Minibinder variants against a gammaproteobacterial gamma-glutamylcyclotransferase family protein

The target, a gamma-glutamylcyclotransferase family protein: MEHLVFVYGTLRQGESNHFLLRDSQFLGFWTTPPDYALYDLGEYPGMIPGRESICGEVYAVNETCLAALDKLEDIPVEYRREVMNTTFGHAWVYIYQDKSKLKNHIPSGDWCNR

The starting binder, 90 residues long: RLVIDESDVRPSQAPAAAAILRRLFARFIRESGLAGEQGARFISRMLAEDGLSPADIVIIVRGFRRNLQSKGYRPILDELDAEIARLLGL

A model of the two together, with the target as the first chain:
Amino acid sequence: MEHLVFVYGTLRQGESNHFLLRDSQFLGFWTTPPDYALYDLGEYPGMIPGRESICGEVYAVNETCLAALDKLEDIPVEYRREVMNTTFGHAWVYIYQDKSKLKNHIPSGDWCNR
Amino acid sequence: RLVIDESDVRPSQAPAAAAILRRLFARFIRESGLAGEQGARFISRMLAEDGLSPADIVIIVRGFRRNLQSKGYRPILDELDAEIARLLGL
Repeated sequence: MEHLVFVYGTLRQGESNHFLLRDSQFLGFWTTPPDYALYDLGEYPGMIPGRESICGEVYAVNETCLAALDKLEDIPVEYRREVMNTTFGHAWVYIYQDKSKLKNHIPSGDWCNR
Repeated sequence: RLVIDESDVRPSQAPAAAAILRRLFARFIRESGLAGEQGARFISRMLAEDGLSPADIVIIVRGFRRNLQSKGYRPILDELDAEIARLLGL
């Protein structure tokens, strides 16, 4: 089974965890509707509901890859998966759970240009 | 230098590959003290599963190699590559 995943942080091209998507198909860049907000948590970002657009990338991943992404994101403790509609189809996105840890807003909505 | 392709690990070899990874990861954590770092937590979570498949092994090797490279743990990196090569008969 193939899944779509929208990634906005350390899984993006050139970022520290992109190796997890090395064998997955890149579908394209995608910027969300203005329904989110992005925060810098130090080692990685967190995205929550809000009123801003977030820059990201969409990949097609298999079940093994999706399971590894869930381990990276410590589901369901640190992040939760939700469905997002993209121009490429319905995609999973990782939403940060603990709003008390959100410190440094990223006004650009772009982890890679923060 | 031998070209190591961890995707060549076969199902019958996956338990041996996992054992190599667990031993070297434990050494890395002991020497670095980085158990709480995101990359280390990820590898630990992957290795906690029983019955790792060849696909899981590929993911773990790539993630661990990247961690060793970025942190400068050359002796462990060299041993990881040597042990995987030996497993593959290289």

The site centres on a largely nonpolar patch formed by target Phe19, Leu20, Ala68 and Leu72, bordered by polar and charged residues such as Asn17, Asp23, Lys71, Asp74 and Glu78. The binder meets it mainly with helices 2 and 3.

All structures and changes in binding are computed, not measured. Mutations are always in the binder, and each design is compared with the parent, the best design so far.

Q: What is the verdict on Gln38Val/Gly63Phe: tighter, looser or the same binding?

A: Much looser, by prediction. In the parent, Gln38 on helix 2 hydrogen-bonds to target Asn17 and lies against target Tyr44 and Leu72, while Gly63 on helix 3 grazes target Phe19. The variant cannot be placed reliably on the target, so a lost hydrogen bond and crowding by the new ring are only possible causes.

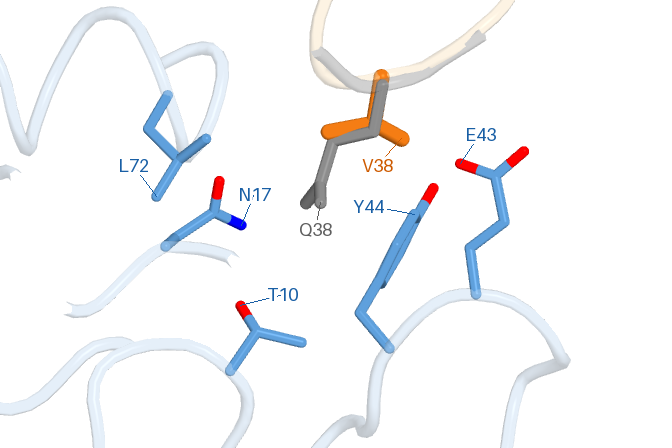
Gln38Val laid onto the parent's pose, with the old side chain gray, the new one orange and target residues, including Asn17, Tyr44 and Leu72, blue. Throughout, dashed lines are the polar contacts of just the one model drawn; the text goes by what most predictions agree on, which may be fewer bonds.

Q: Is Arg41Lys/Arg45Met a better binder, a worse one or equivalent?

A: A worse binder, as modelled. On the parent's helix 2, Arg41 forms a salt bridge with target Glu78, and Arg45 pairs with target Asp74 and hydrogen-bonds to the backbone of target Lys71. Lysine shortens one side chain and methionine removes the other's charge, but the variant's placement is too uncertain to show what survives.

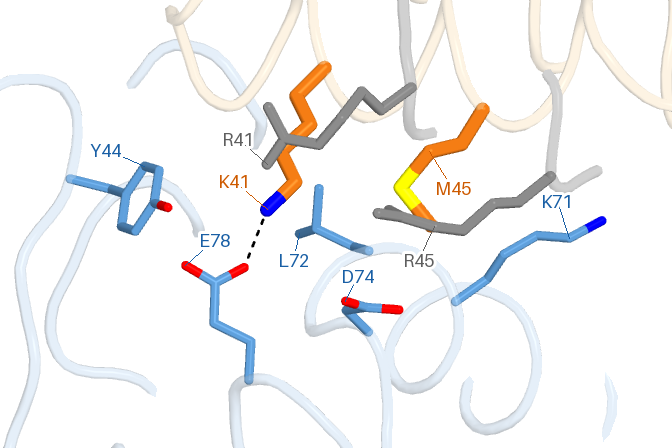
Arg41Lys/Arg45Met with target Lys71, Asp74 and Glu78.

Q: What's the likely effect of Arg66Val?

A: A large predicted gain in binding, and this design becomes the parent. Arg66 on helix 3 touches target Ser16 and Phe19 and hydrogen-bonds to the serine's backbone. Valine keeps only the Phe19 contact, which suggests that a compact nonpolar group suits this aromatic surface better than a long, flexible, charged one.

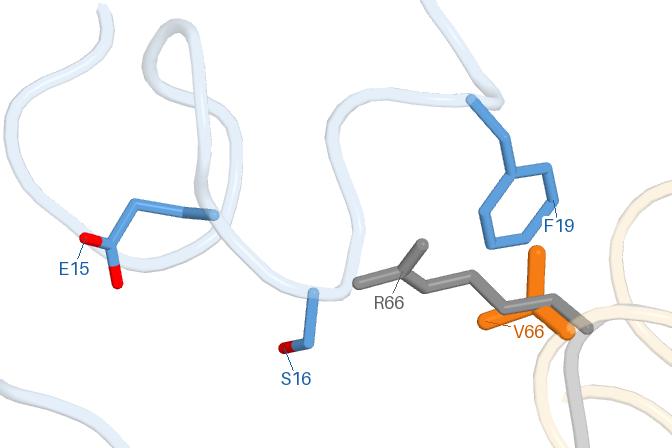
Arg66Val with target Glu15, Ser16 and Phe19.

Q: Before Asp5Arg/Asp56Glu goes on an order sheet, does it hurt binding?

A: No, it is predicted to help, and both mutations join Arg66Val in the parent. Loop residue Asp5 brushes target Arg22, whereas Arg5 has no lasting contact. Position 56 on helix 3 only skims target Thr64, before and after. Binder Arg62 gains packing against target Phe19, but neither mutation can be credited alone.

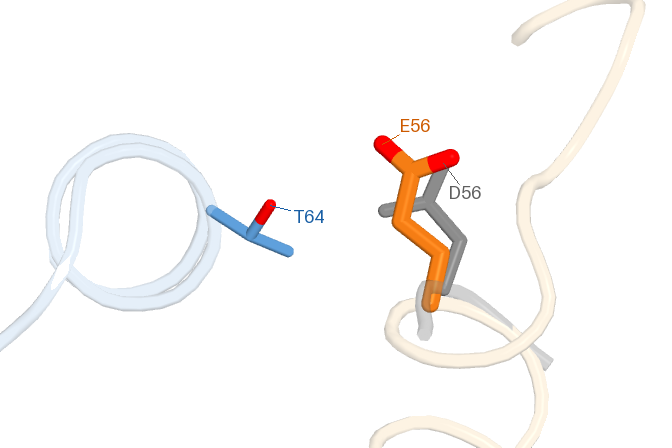
Asp56Glu with target Thr64.

Q: Which direction does binding move with Glu56Arg?

A: Sharply downward, in the prediction. Where glutamate skims target Thr64, arginine brings a positive charge near target Lys71, so repulsion is a plausible cause. Binder Arg41 gains a hydrogen bond to target Tyr44, but binder Phe42, Glu49 and Arg62 lose their packing against target Ala68, Lys71 and Phe19, respectively.

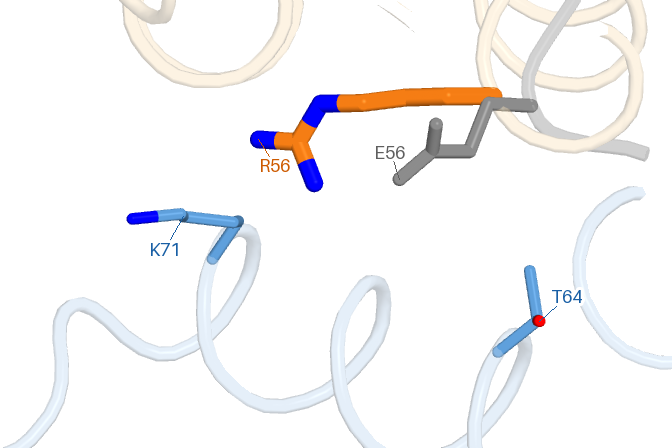
Glu56Arg with target Thr64 and Lys71.

Q: Is binding gained or reduced with Glu56Asn?

A: Neither; computed binding is about the same, and the parent keeps Glu56. Asparagine touches target Thr64 as lightly as glutamate does. A negative charge therefore seems dispensable here, even though positive arginine is poorly tolerated.

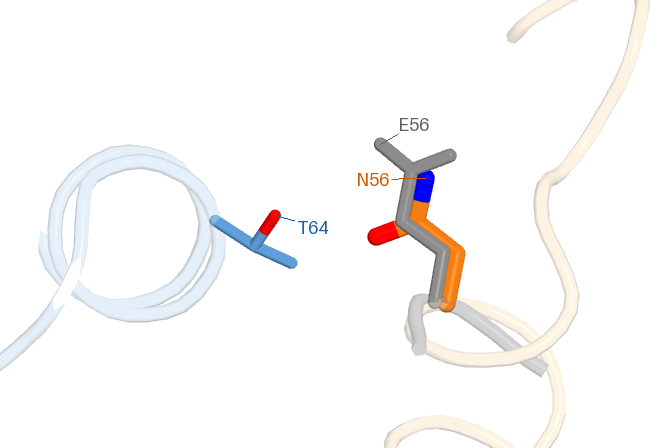
Glu56Asn with target Thr64.

Q: Does Arg62His make binding tighter, looser or the same?

A: Far looser, as modelled. Arg62 on helix 3 lies against target Phe19 and Arg22 and, despite the latter's like charge, forms a salt bridge with target Asp23. Histidine trades all this for a hydrogen bond to target Arg22, probably because it lacks arginine's reach and dependable charge.

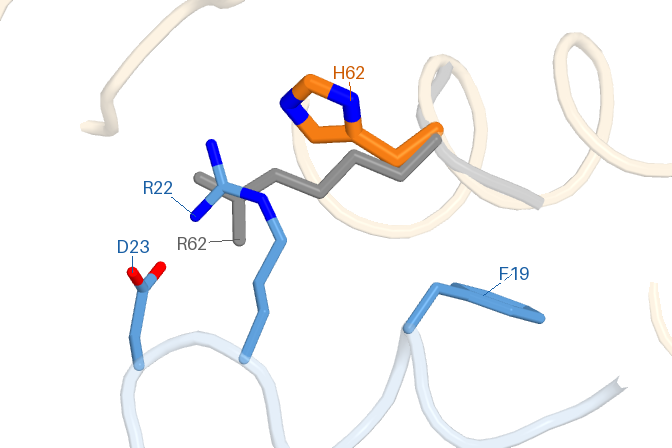
Arg62His with target Phe19, Arg22 and Asp23.

Q: How does Gly63Ser rate: better, worse or equivalent?

A: It is predicted to bind worse. Serine presses against target Phe19, which glycine hardly reaches, while binder Phe42 loses its contact with that ring. Even a small side chain here appears to disturb the neighbouring packing.

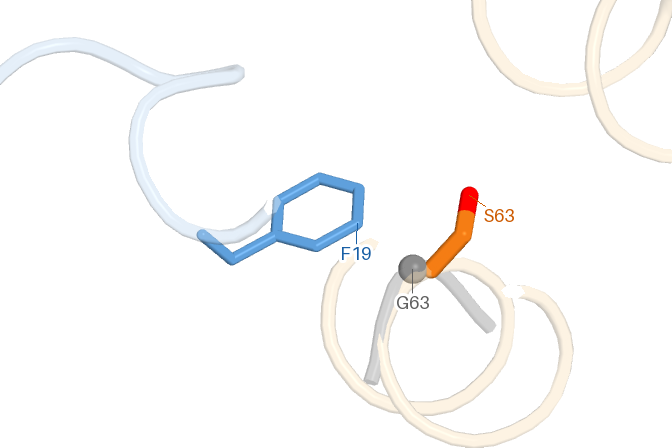
Gly63Ser with target Phe19.

Q: What is Ala48Glu likely to do?

A: No real change in binding is expected, and the mutation is not kept. Neither alanine nor glutamate at this helix 2 position makes sustained contact with the target, so the added charge apparently has little to act on.

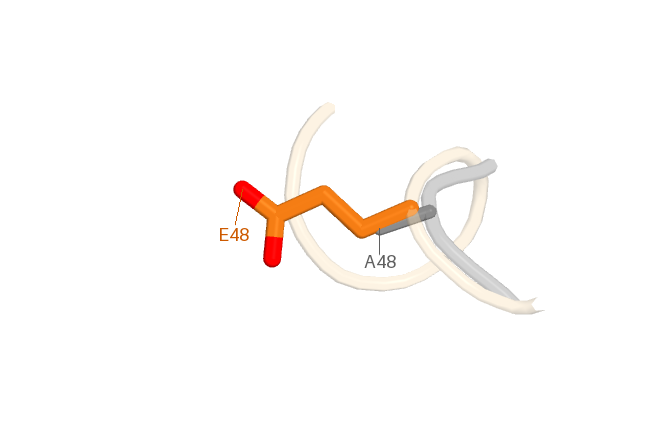
Ala48Glu, with no target residue close enough to draw.

Q: Does Arg62Met/Gly63Tyr hurt binding to the target?

A: Yes, predicted binding suffers. Met62 retains contact with target Phe19 but gives up target Arg22 and Asp23. Unlike glycine, Tyr63 reaches target Leu20 and hydrogen-bonds to target Asn17, and binder Arg41 adds a hydrogen bond to target Tyr44. Binder Phe42 again comes away from target Phe19, and the new contacts seem not to repay the losses.

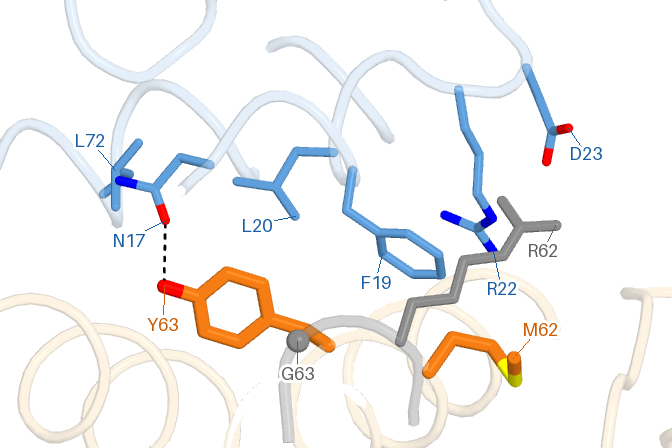
Arg62Met/Gly63Tyr with target Asn17, Phe19, Leu20, Arg22 and Asp23.

Q: Which way does binding go with Gln38Phe/Ala55Leu?

A: Steeply downward, as computed. Phe38 rests against target Glu43, Tyr44 and Leu72 but cannot make glutamine's hydrogen bond to target Asn17. Leu55 on helix 3 meets target Thr64 more fully than alanine does. Binder Phe42 and Ile59 lose target Ala68, and binder Val66 loses target Phe19, suggesting that the added bulk unsettles the fit.

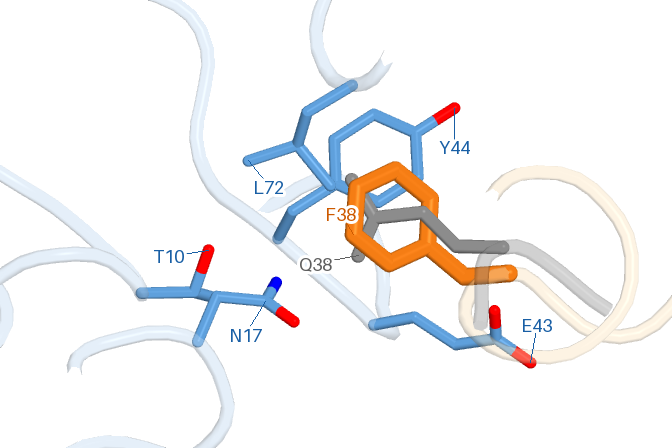
Gln38Phe with target Asn17, Glu43, Tyr44 and Leu72.

Q: Does Arg45Lys increase binding or reduce it?

A: Neither; predicted binding is essentially unchanged, and Arg45 stays. Lysine no longer packs against target Asp74 but preserves the salt bridge to it, along with the packing and backbone hydrogen bond at target Lys71. Either positive side chain seems able to serve.

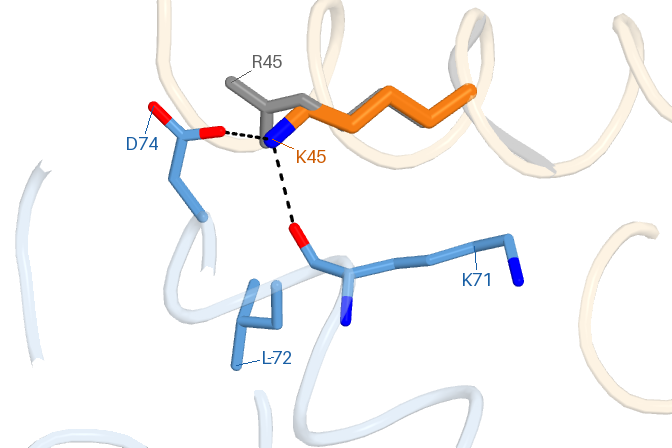
Arg45Lys with target Lys71, Leu72 and Asp74.

Q: What is the verdict on Val61Leu: tighter, looser or the same?

A: Much looser, by prediction. Val61 on helix 3 has no persistent target contact, and the leucine variant yields no trustworthy bound arrangement. The contacts do not explain this result, though the larger side chain might disturb the binder's own packing.

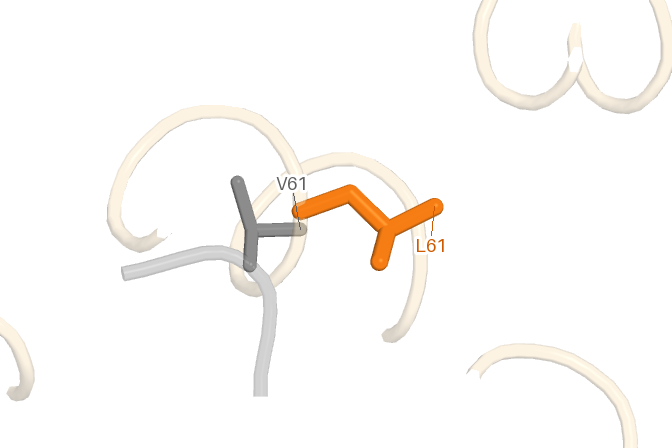
Val61Leu laid onto the parent's pose, with no target residue close enough to draw.

Q: Is Gln38Leu/Arg62Leu a better, worse or equivalent binder?

A: A far worse binder, as modelled. The leucines preserve local packing but drop the hydrogen bond to target Asn17 and the salt bridge to target Asp23. Binder Ile59 and Val66 also part from target Ala68 and Phe19, respectively, although binder Arg41 gains a hydrogen bond to target Tyr44. Nonpolar contact alone seems insufficient at this pair of positions.

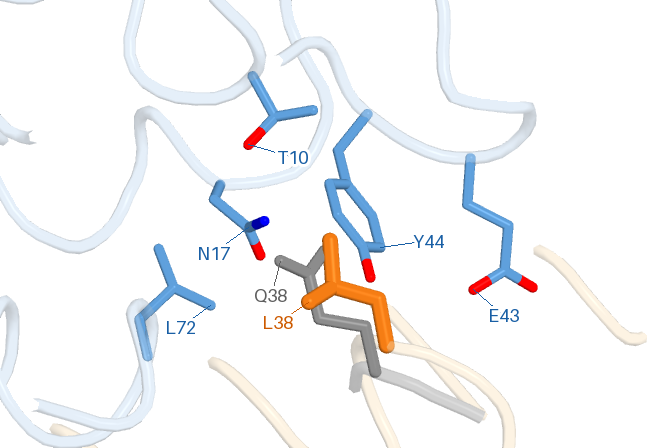
Gln38Leu with target Asn17, Glu43, Tyr44 and Leu72.

Q: What's the likely effect of Glu49Pro/Arg74Gln?

A: A large predicted loss in binding. Loop residue Glu49 forms a salt bridge with target Lys71, whereas proline makes no lasting contact. Binder position 74, on helix 4, has no steady partner in either form. The binder shifts: its Met46 gains target Leu20, but its Gln38 loses target Asn17 and Leu72, and its Phe42 loses target Lys71. The missing charge or a stiffer loop could be responsible, though Arg74Gln may contribute.

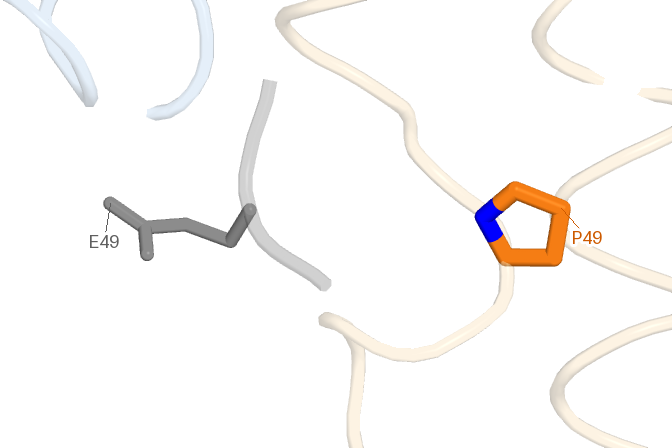
Glu49Pro, with the parent laid onto the new pose and no target residue close enough to draw.

Q: Before anyone orders Gln38Leu/Arg62Ile, does it hurt binding?

A: Yes, computed binding suffers greatly. Leu38 still lies against target Tyr44 and Leu72, and Ile62 against target Phe19 and Arg22. The polar links to target Asn17 and Asp23 vanish, however, and binder Ile59 leaves target Ala68. Different branching apparently cannot replace the missing polar groups.

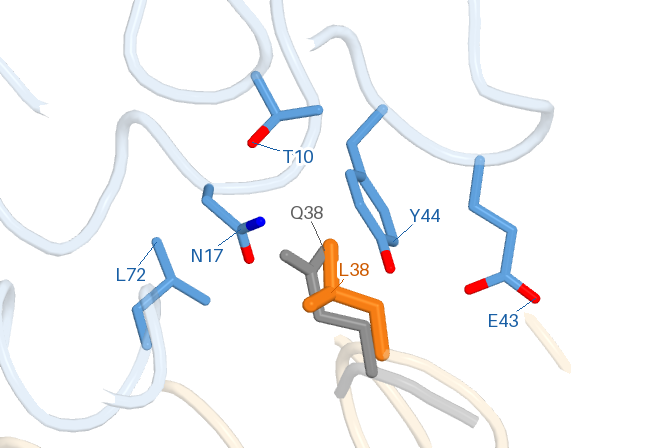
Gln38Leu with target Thr10, Asn17, Tyr44 and Leu72.

Q: Which direction does binding move with Phe42Met/Gly63Phe?

A: Far downward, in the prediction. The parent's Phe42, on helix 2, nestles among target Phe19, Leu20, Ala68, Lys71 and Leu72. The variant has no dependable placement on the target. Removing that central ring, filling the space beside it at position 63, or both could account for the loss.

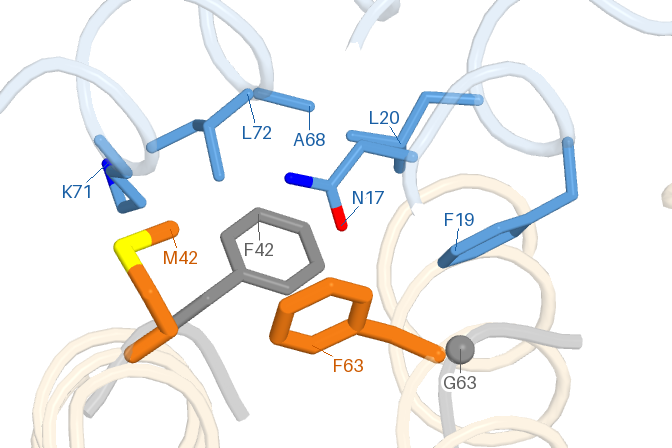
Phe42Met/Gly63Phe with target Phe19, Leu20, Ala68, Lys71 and Leu72.

Q: Is binding gained or reduced with Gln38Arg/Arg45Gln?

A: Neither; it is predicted to stay about level, and the parent stands. Arg38 keeps the packing against target Tyr44 and Leu72, exchanging glutamine's hydrogen bonds for one to target Thr10 and a salt bridge with target Glu73. Gln45 only brushes target Lys71 and Asp74, losing arginine's polar links. Gains at one position may offset losses at the other.

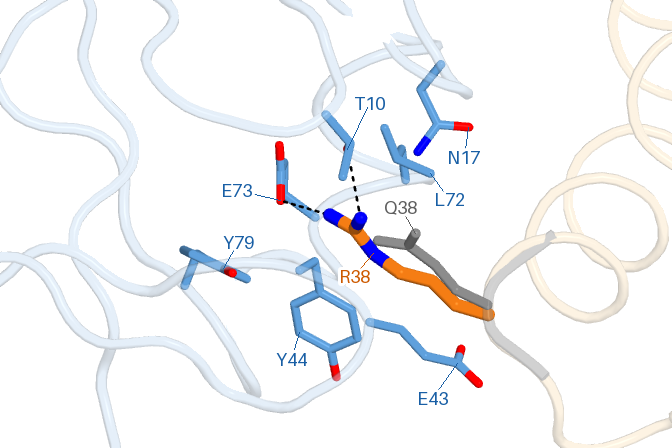
Gln38Arg with target Thr10, Tyr44, Leu72 and Glu73.

The best design overall carries Asp5Arg/Asp56Glu/Arg66Val and is predicted to bind far better than the start. Its sequence: RLVIRESDVRPSQAPAAAAILRRLFARFIRESGLAGEQGARFISRMLAEDGLSPAEIVIIVRGFRVNLQSKGYRPILDELDAEIARLLGL

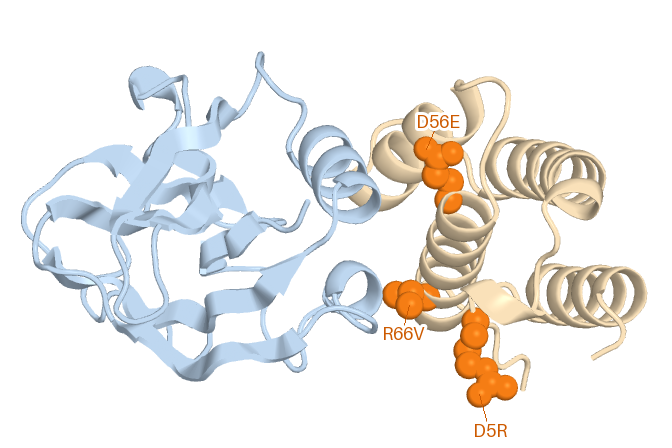
The whole final complex, with the target pale blue, the binder pale orange and side chains that differ from the start as orange spheres.

For this target, the predictions favor a nonpolar centre ringed by polar contacts. In the confidently modelled final interface, binder Phe42, Met46 and Ile59 cover the patch around target Ala68. A compact valine at binder position 66, against target Phe19, gives the clearest gain from a single mutation.

Around that centre, they favor a long polar side chain at binder position 38 and arginine at 62, reaching target Asp23. Binder Arg41, Arg45 and Glu49 complement target Glu78, Asp74 and Lys71, with lysine an adequate substitute at 45. Binder position 56 accepts glutamate or asparagine.

The predictions argue against arginine at binder position 56, leucine at 61, histidine at 62 and growth beyond glycine at 63. Nonpolar replacements at 38 or 62, methionine at 42 and proline at 49 also look unfavorable, though each is seen only alongside another mutation.